# Reading a nanobody interface on ribosomal protein L22

The surface covered by this 117-residue nanobody lay on 60S ribosomal protein L22 from Candidatus Bathyarchaeota. It combined a threonine-rich loop, parts of two helices and a little strand, mixing charged and nonpolar side chains. All structures and binding effects described here were computed, and none was measured.

Target sequence, possibly a single domain: MEITVDASELKDEGKEVIQGLADFMKEKTRAEVTNESNKVKVKGETITVTKKYLRVLVKKYLHKAELKEYYRVISGDEDTLKIKERKIEED

Starting nanobody: EVQLVESGGGLVQTGGSLRLSCTASGSLASLDIMGWYRQVPGTQYELVAGITSTGTTTYEDSVKGRFTISRDNAKNTLYLQMNSLKPEDTGMYYCAGHNKRIQEISWGQGTQVTVSS

Here is the predicted structure of the unmutated complex.
């Protein structure tokens, strides 16, 4: 199972923020995690690699990084989650 | 949170058997799927076997017919019976459990299995 977290909209927060997301997800899932072109790919078994669990992990990371007020997580195509900048939306 | 503690690892010769245990601090009923992972340090974690709360099992191809996963809710324990062990089964074995209600994964600290030729 492979799920992609598209962190392209976090680009302006810095490469360290996106790498921090990748590291956090690797720690929590113990899956294979890569970070290329602002996309964090998580490959592993379905016990830890599911869209529901990974969505929760991304939300936790945004909270820890003090970015929850500025970004939210949405479903993308197929096995993709996207981090999107908030505009006028409460979450 | 549920804490998981593994035991039963050790040194065994090729062809031998080991039974791993994973005891939970809370009820296993809160975990909708559990499994055993293994790792040789510096490599990726491999899911060896999984079991759902309803008893459905899955196995990695290299262990099918040799390993049996089971759970005993009365003893709050997950087991992995490992038969016909091979040197390539050597690694640190971890118990994991997923609580889908709160989307949490619990991991044990691991137990070492070493299979000598």

Numbering runs sequentially along each chain, without an antibody numbering scheme. Substitutions always refer to the binder.

At the start, binder Ile33 in CDR1 rested against target Ile47. From CDR3, Gln103 met the target's Lys52, Tyr53 and Val56, Glu104 its Lys60, and Ile105 its Thr48 and Tyr53. Framework residues Gln44, Tyr45, Leu47 and Trp107 also reached the target. This design was the first running best.

## 1. I33Q and E104S

Together, I33Q and E104S appeared beneficial to predicted binding. Binder Gln33 kept the contact with target Ile47 and added Thr46, a plausible partner for a polar side chain. Binder Ser104 gave up the salt bridge to target Lys60 and only grazed Tyr53. That bridge was evidently dispensable, though neither substitution could be credited alone. Both were carried forward.

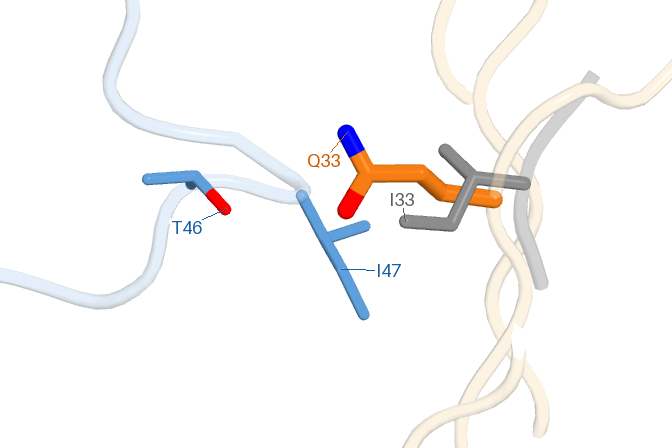
I33Q beside target Thr46 and Ile47, with the old side chain gray, the new one orange and target residues blue. Only one of the repeated predictions is pictured each time, with dashes for its possible hydrogen bonds; only those that persist from model to model count as bonds in the text.

## 2. Q33L and G35I

Relative to the running best, Q33L with G35I was predicted to bind far worse. Binder Ile35 pressed against target Ile47, which glycine had only brushed, but Leu33 lost target Thr46 and scarcely reached Ile47. Binder Tyr37 and Tyr45 gained contacts, while binder Leu47 lost its own and Gln103 lost a hydrogen bond, suggesting a shifted interface. The pair was dropped.

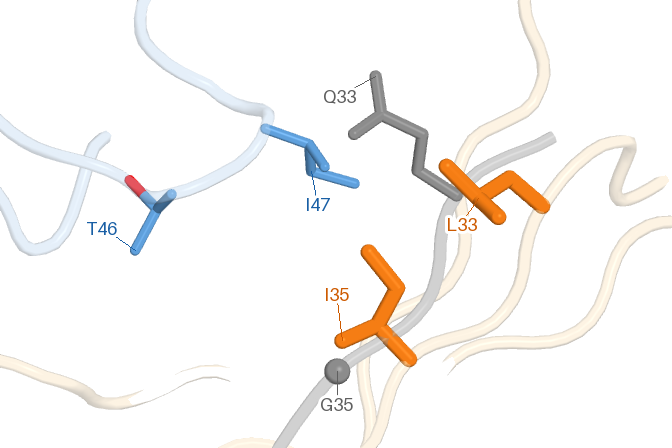
Q33L and G35I with target Thr46 and Ile47.

## 3. G35N

Given G35N, the model expected diminished binding. Like glycine, binder Asn35 hardly met target Ile47. Binder Tyr37 and Gln44 picked up contacts, but binder Gln33 and Leu47 both came away from target Ile47. A side chain here may have displaced its neighbors while adding little itself. Glycine stayed.

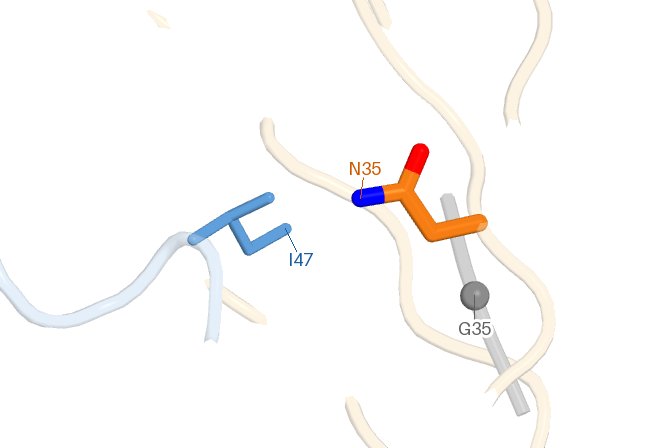
G35N with target Ile47.

## 4. G35F and I105L

My read on G35F with I105L was a large predicted loss in affinity. Binder Gly35 had lain at the edge of target Ile47, and Ile105 against target Thr48 and Tyr53. The variant could not be docked reliably, so its contacts were unknown. Crowding by the phenyl ring was plausible but unproven, and neither change was kept.

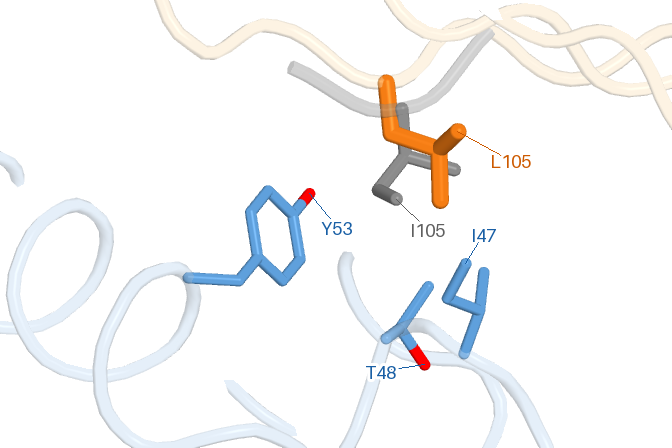
I105L with target Ile47, Thr48 and Tyr53.

## 5. Q33L and Q103H

Q33L with Q103H appeared strongly detrimental to modelled binding. No trustworthy complex emerged. Binder Gln103 had lain along target Lys52, Tyr53 and Val56 while hydrogen-bonding to the Tyr53 backbone, a reach that the shorter, stiffer histidine might not match. Binder Gln33 had changed too, so the cause stayed open. Both glutamines were retained.

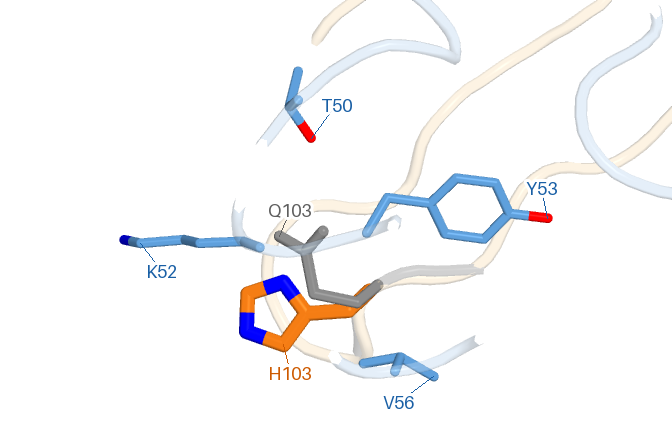
Q103H with target Thr50, Lys52, Tyr53 and Val56.

## 6. R101K

Relative to the running best, R101K was predicted to bind about the same. Neither arginine nor lysine at this CDR3 position held a steady contact with the target, and the positive charge was preserved, which probably explains the indifference. Arg101 remained.

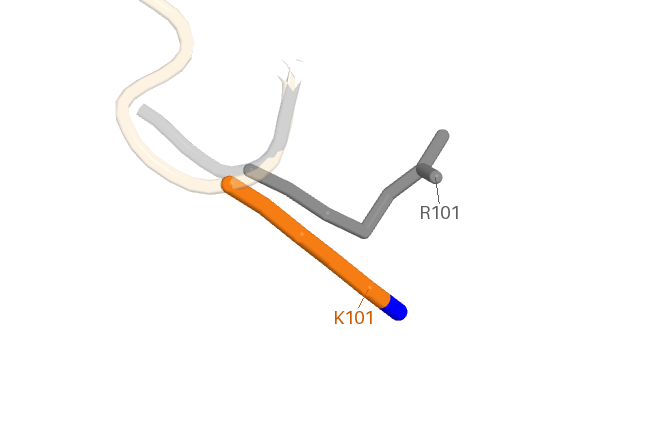
R101K, with no target residue close enough to draw.

## 7. Q33M and Q103F

Given Q33M and Q103F, the model expected greatly diminished binding. It found no dependable placement for the nanobody. The binder's glutamines had contacted the target's loop and helix respectively, and both replacements lacked their amide. Phenylalanine cannot donate a side-chain hydrogen bond, though the pairing concealed which change mattered. Both were discarded.

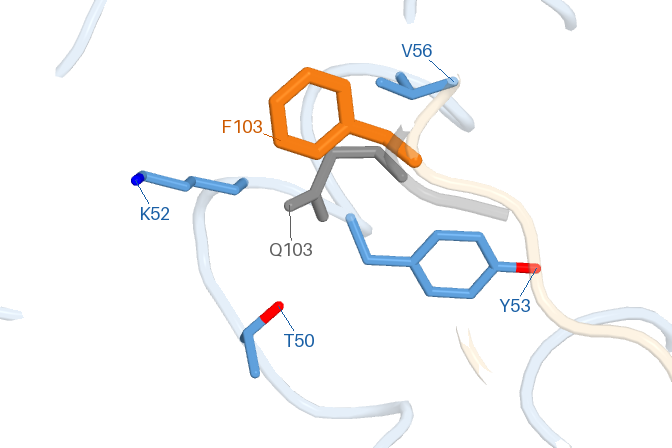
Q103F with target Thr50, Lys52, Tyr53 and Val56.

## 8. K100L and I105L

My read on K100L with I105L was a predicted gain in affinity. Binder position 100 had no lasting target contact before or after, and Leu105 met target Thr48 and Tyr53 just as isoleucine had. The contacts therefore did not explain the gain. Both were carried forward, and leucine's acceptability here made G35F the likelier problem in variant 4.

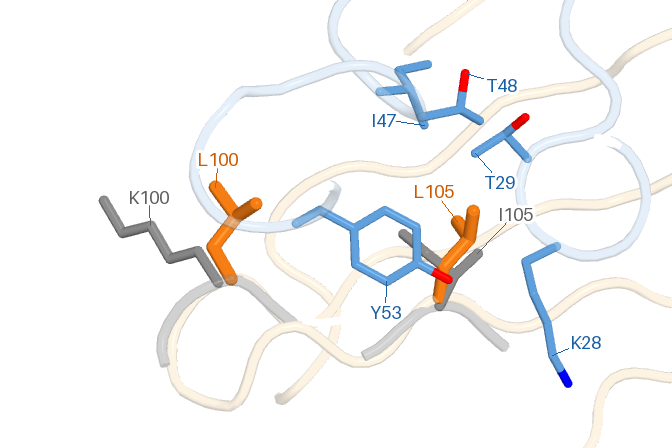
I105L and K100L with target Lys28, Thr29, Ile47, Thr48 and Tyr53.

## 9. H98Y

H98Y appeared highly detrimental to predicted binding. In the running best, binder His98 hydrogen-bonded to the backbone of target Ile47 and leaned on Tyr53. Tyrosine yielded no credible bound arrangement. Its larger ring, with the polar group at the far tip, probably could not serve that same backbone site. It was not adopted.

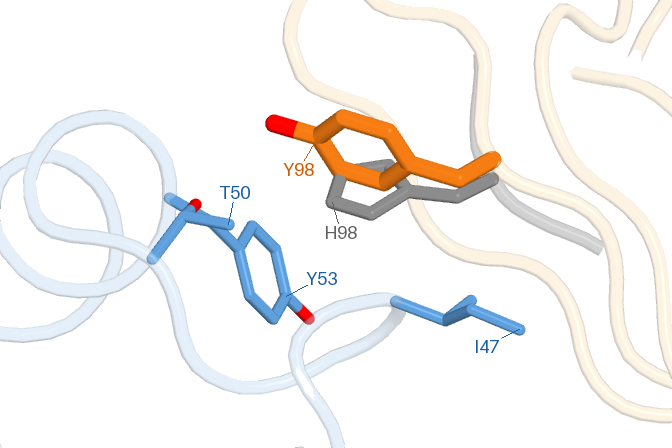
H98Y with target Ile47, Thr50 and Tyr53.

## 10. H98N

Relative to the running best, H98N was predicted to bind better. Binder Asn98 kept the hydrogen bond to the target Ile47 backbone while giving up the Tyr53 contact. Binder Gln33 gained a hydrogen bond to target Thr46, and binder Leu105 now reached target Ile47. Asparagine can place a donor much as histidine does, and its smaller size may have let the neighbors settle closer. This became the running best.

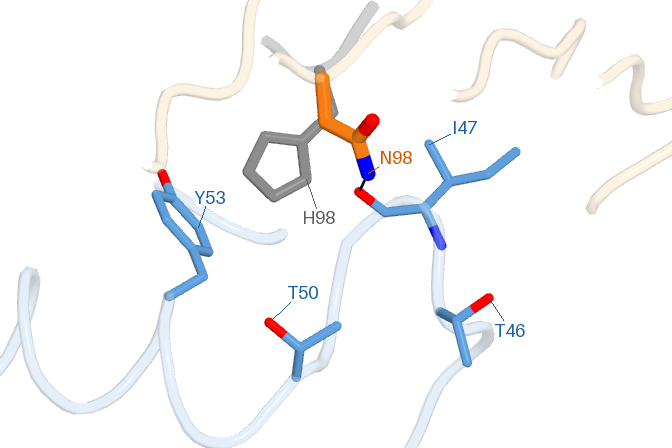
H98N with target Thr46, Ile47, Thr50 and Tyr53.

## 11. S104T and L105K

Given S104T and L105K, the model expected sharply diminished binding. The resulting complex was too uncertain to interpret. Binder Ser104 had only skimmed target Tyr53, whereas Leu105 had nestled among target Ile47, Thr48 and Tyr53. A charge in that largely nonpolar site was the likelier cause, although it was not tested alone. Neither was kept.

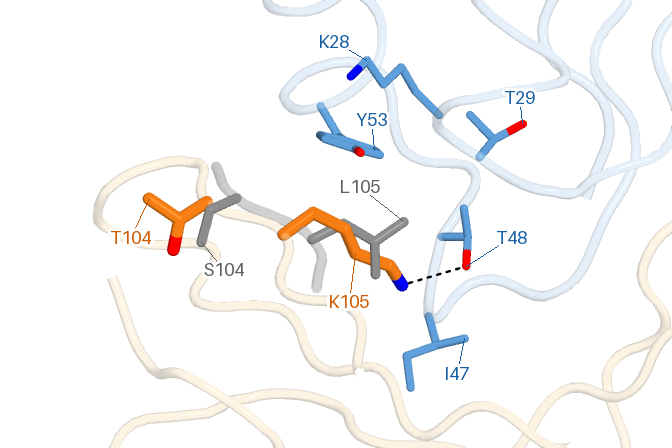
L105K and S104T with target Lys28, Thr29, Ile47, Thr48 and Tyr53.

## 12. N98T

My read on N98T was a large drop in predicted affinity. Binder Thr98 touched target Ile47 but no longer hydrogen-bonded to its backbone. The binder also lost Gln33's hydrogen bond to target Thr46, Tyr37's contact with Thr48 and Leu105's with Ile47. Polarity alone seemed insufficient, perhaps because threonine's hydroxyl sits too near its own main chain. Asn98 stayed.

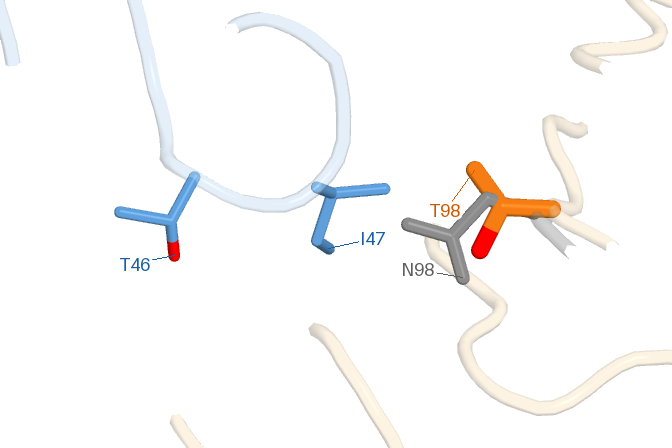
N98T with target Thr46 and Ile47.

## 13. Q103R

Q103R appeared detrimental to computed binding. Binder Arg103 still lay against target Lys52 and Val56 but lost both the Tyr53 contact and the backbone hydrogen bond. New contacts from binder Tyr94 to target Arg30 and binder Asn98 to target Ile47 did not compensate. Positive charge beside target Lys52 may also have hurt. Glutamine was retained.

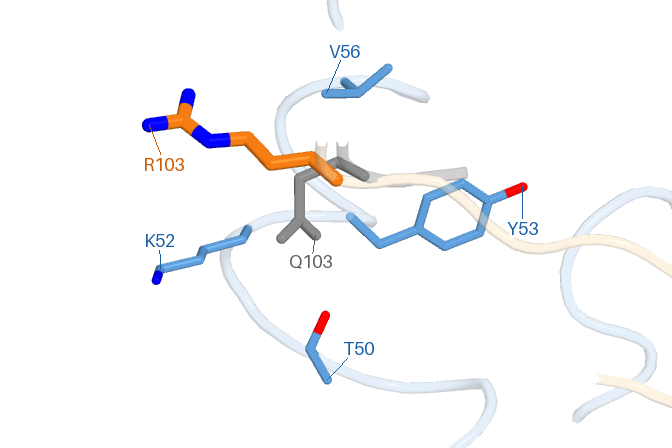
Q103R with target Thr50, Lys52, Tyr53 and Val56.

## 14. N98I

Relative to the running best, N98I was predicted to bind far worse. Binder Ile98 traded the hydrogen bond to the target Ile47 backbone for contact with Tyr53. Binder Gln33 lost its bond to target Thr46, and Tyr37 left target Thr48. As with threonine, packing apparently could not replace the backbone bond, and the variant was set aside.

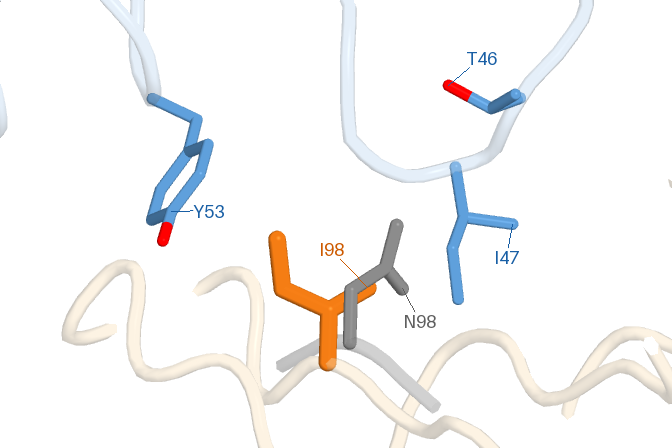
N98I with target Thr46, Ile47 and Tyr53.

## 15. L105I

Given L105I, the model expected diminished binding. Binder Ile105 held target Thr48 and Tyr53 but missed Ile47. Although binder Asn98 gained contact with target Ile47, Tyr37 left target Thr48 and Trp107 lost its hydrogen bond to the target Lys28 backbone. This lone reversal between isomers pointed to shape, since leucine branches farther from the main chain. Leu105 stayed.

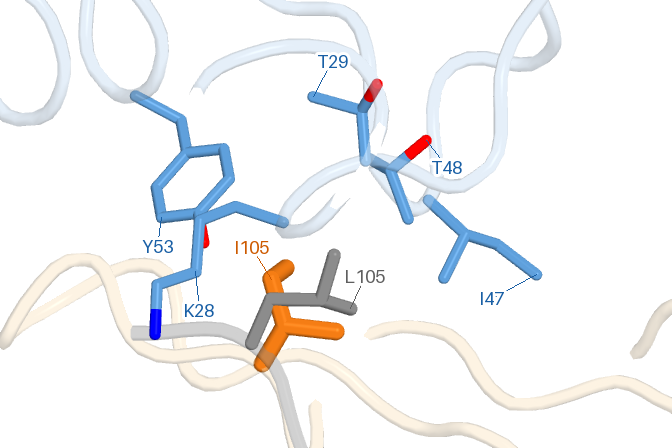
L105I with target Lys28, Thr29, Ile47, Thr48 and Tyr53.

## 16. A96L and N98I

My read on A96L with N98I was a steep loss in predicted affinity. Binder Ala96 had brushed target Ile47, and leucine merely brushed Ile47 and Thr48. Binder Ile98 touched target Ile47 without the backbone bond, and the same Gln33, Tyr37 and Leu105 contacts vanished as in variant 12. N98I had fared similarly alone, leaving the effect of A96L unclear. Both were dropped.

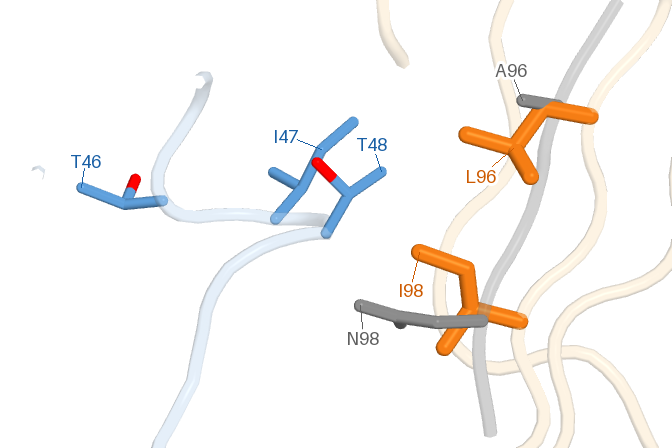
N98I and A96L with target Thr46, Ile47 and Thr48.

## 17. G35N

G35N, now in a binder carrying Asn98, Leu100 and Leu105, appeared strongly detrimental to predicted binding. Asn35 again only grazed target Ile47, and binder Asn98 gained contact there. However, binder Gln33 lost its hydrogen bond to target Thr46, Tyr37 left target Thr48, and binder Leu47 left target Ile47. The penalty exceeded that in variant 3, perhaps because there was a closer fit to disturb. Glycine was kept.

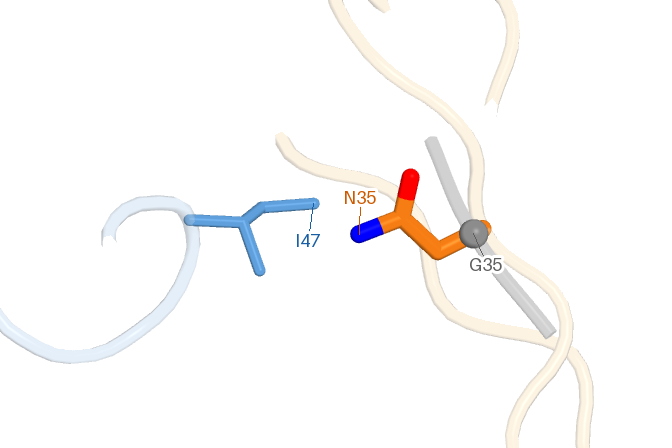
G35N with target Ile47.

## 18. Q103W and L105V

Relative to the running best, Q103W with L105V was predicted to bind worse. Binder Trp103 retained only target Lys52, losing Tyr53, Val56 and the hydrogen bond. The shorter Val105 kept target Thr48 and Tyr53 but missed Ile47. Binder Tyr94 gained target Arg30, while Gln33 and Tyr37 each shed a contact. Either substitution could have contributed, and neither was adopted.

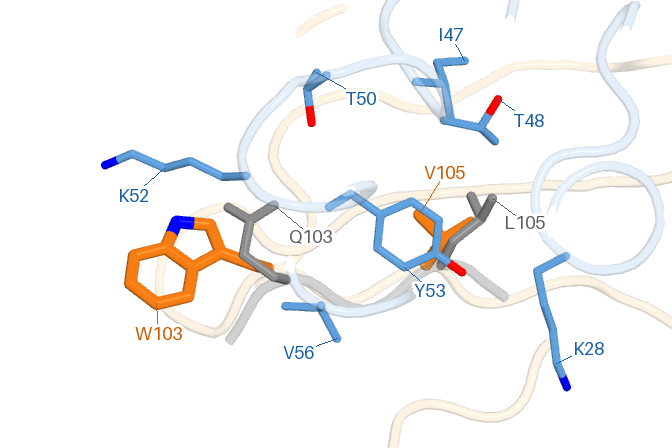
L105V and Q103W with target Lys28, Ile47, Thr48, Lys52, Tyr53 and Val56.

## 19. A96I and S104V

Given A96I and S104V, the model expected diminished binding. Binder Ile96 made fuller contact with target Ile47, but the binder's Leu47 and Leu105 lost theirs, and Gln33 lost its bond to target Thr46. Binder Val104 lacked even serine's faint contact with target Tyr53. Bulk at position 96 may have pushed other residues away, though it was not isolated. The running best stood.

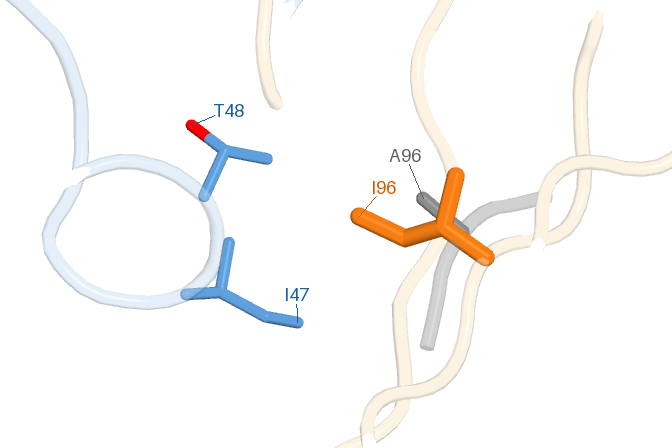
A96I with target Ile47 and Thr48.

## The final design

The overall best was variant 10, carrying I33Q, H98N, K100L, E104S and I105L. It was predicted to bind far better than the start, with a confidently modelled interface.

Final nanobody: EVQLVESGGGLVQTGGSLRLSCTASGSLASLDQMGWYRQVPGTQYELVAGITSTGTTTYEDSVKGRFTISRDNAKNTLYLQMNSLKPEDTGMYYCAGNNLRIQSLSWGQGTQVTVSS

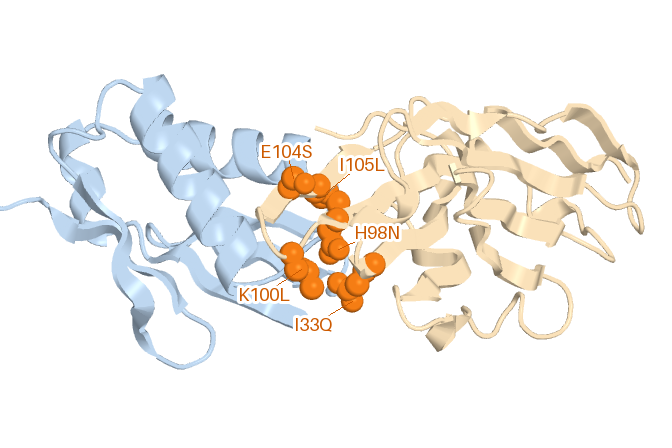
The whole final complex, with the target pale blue, the binder pale orange and side chains that differ from the start as orange spheres.

## What this target wants from a binder

The predictions favored a close fit around target Ile47. At binder position 98, they preferred a compact side chain able to hydrogen-bond to that residue's backbone: asparagine first, then histidine. At 105, they preferred leucine, spanning target Ile47, Thr48 and Tyr53. Glutamine suited position 103, joining helix contacts with a bond to the target Tyr53 backbone. It also suited position 33, beside target Thr46, though that position was never changed alone.

The binder's framework completed the modelled interface, with Tyr37 on target Ile47 and Thr48, Tyr45 on Arg30, Leu47 on Glu45 and Ile47, and Trp107 on Lys28, Arg30 and Thr48. These positions were not varied. Binder residues 100, 101 and 104 made little or no direct contact.

The predictions argued against adding a side chain at binder Gly35, against tyrosine, threonine or isoleucine at 98, and against arginine at 103 or isoleucine at 105. With less certainty, because the changes came in pairs, they disfavored bulk at 96, nonpolar residues at 33, rings at 103 and valine or lysine at 105. Above all, they favored preserving the backbone hydrogen bonds and leaving room for the residues already gathered around target Ile47.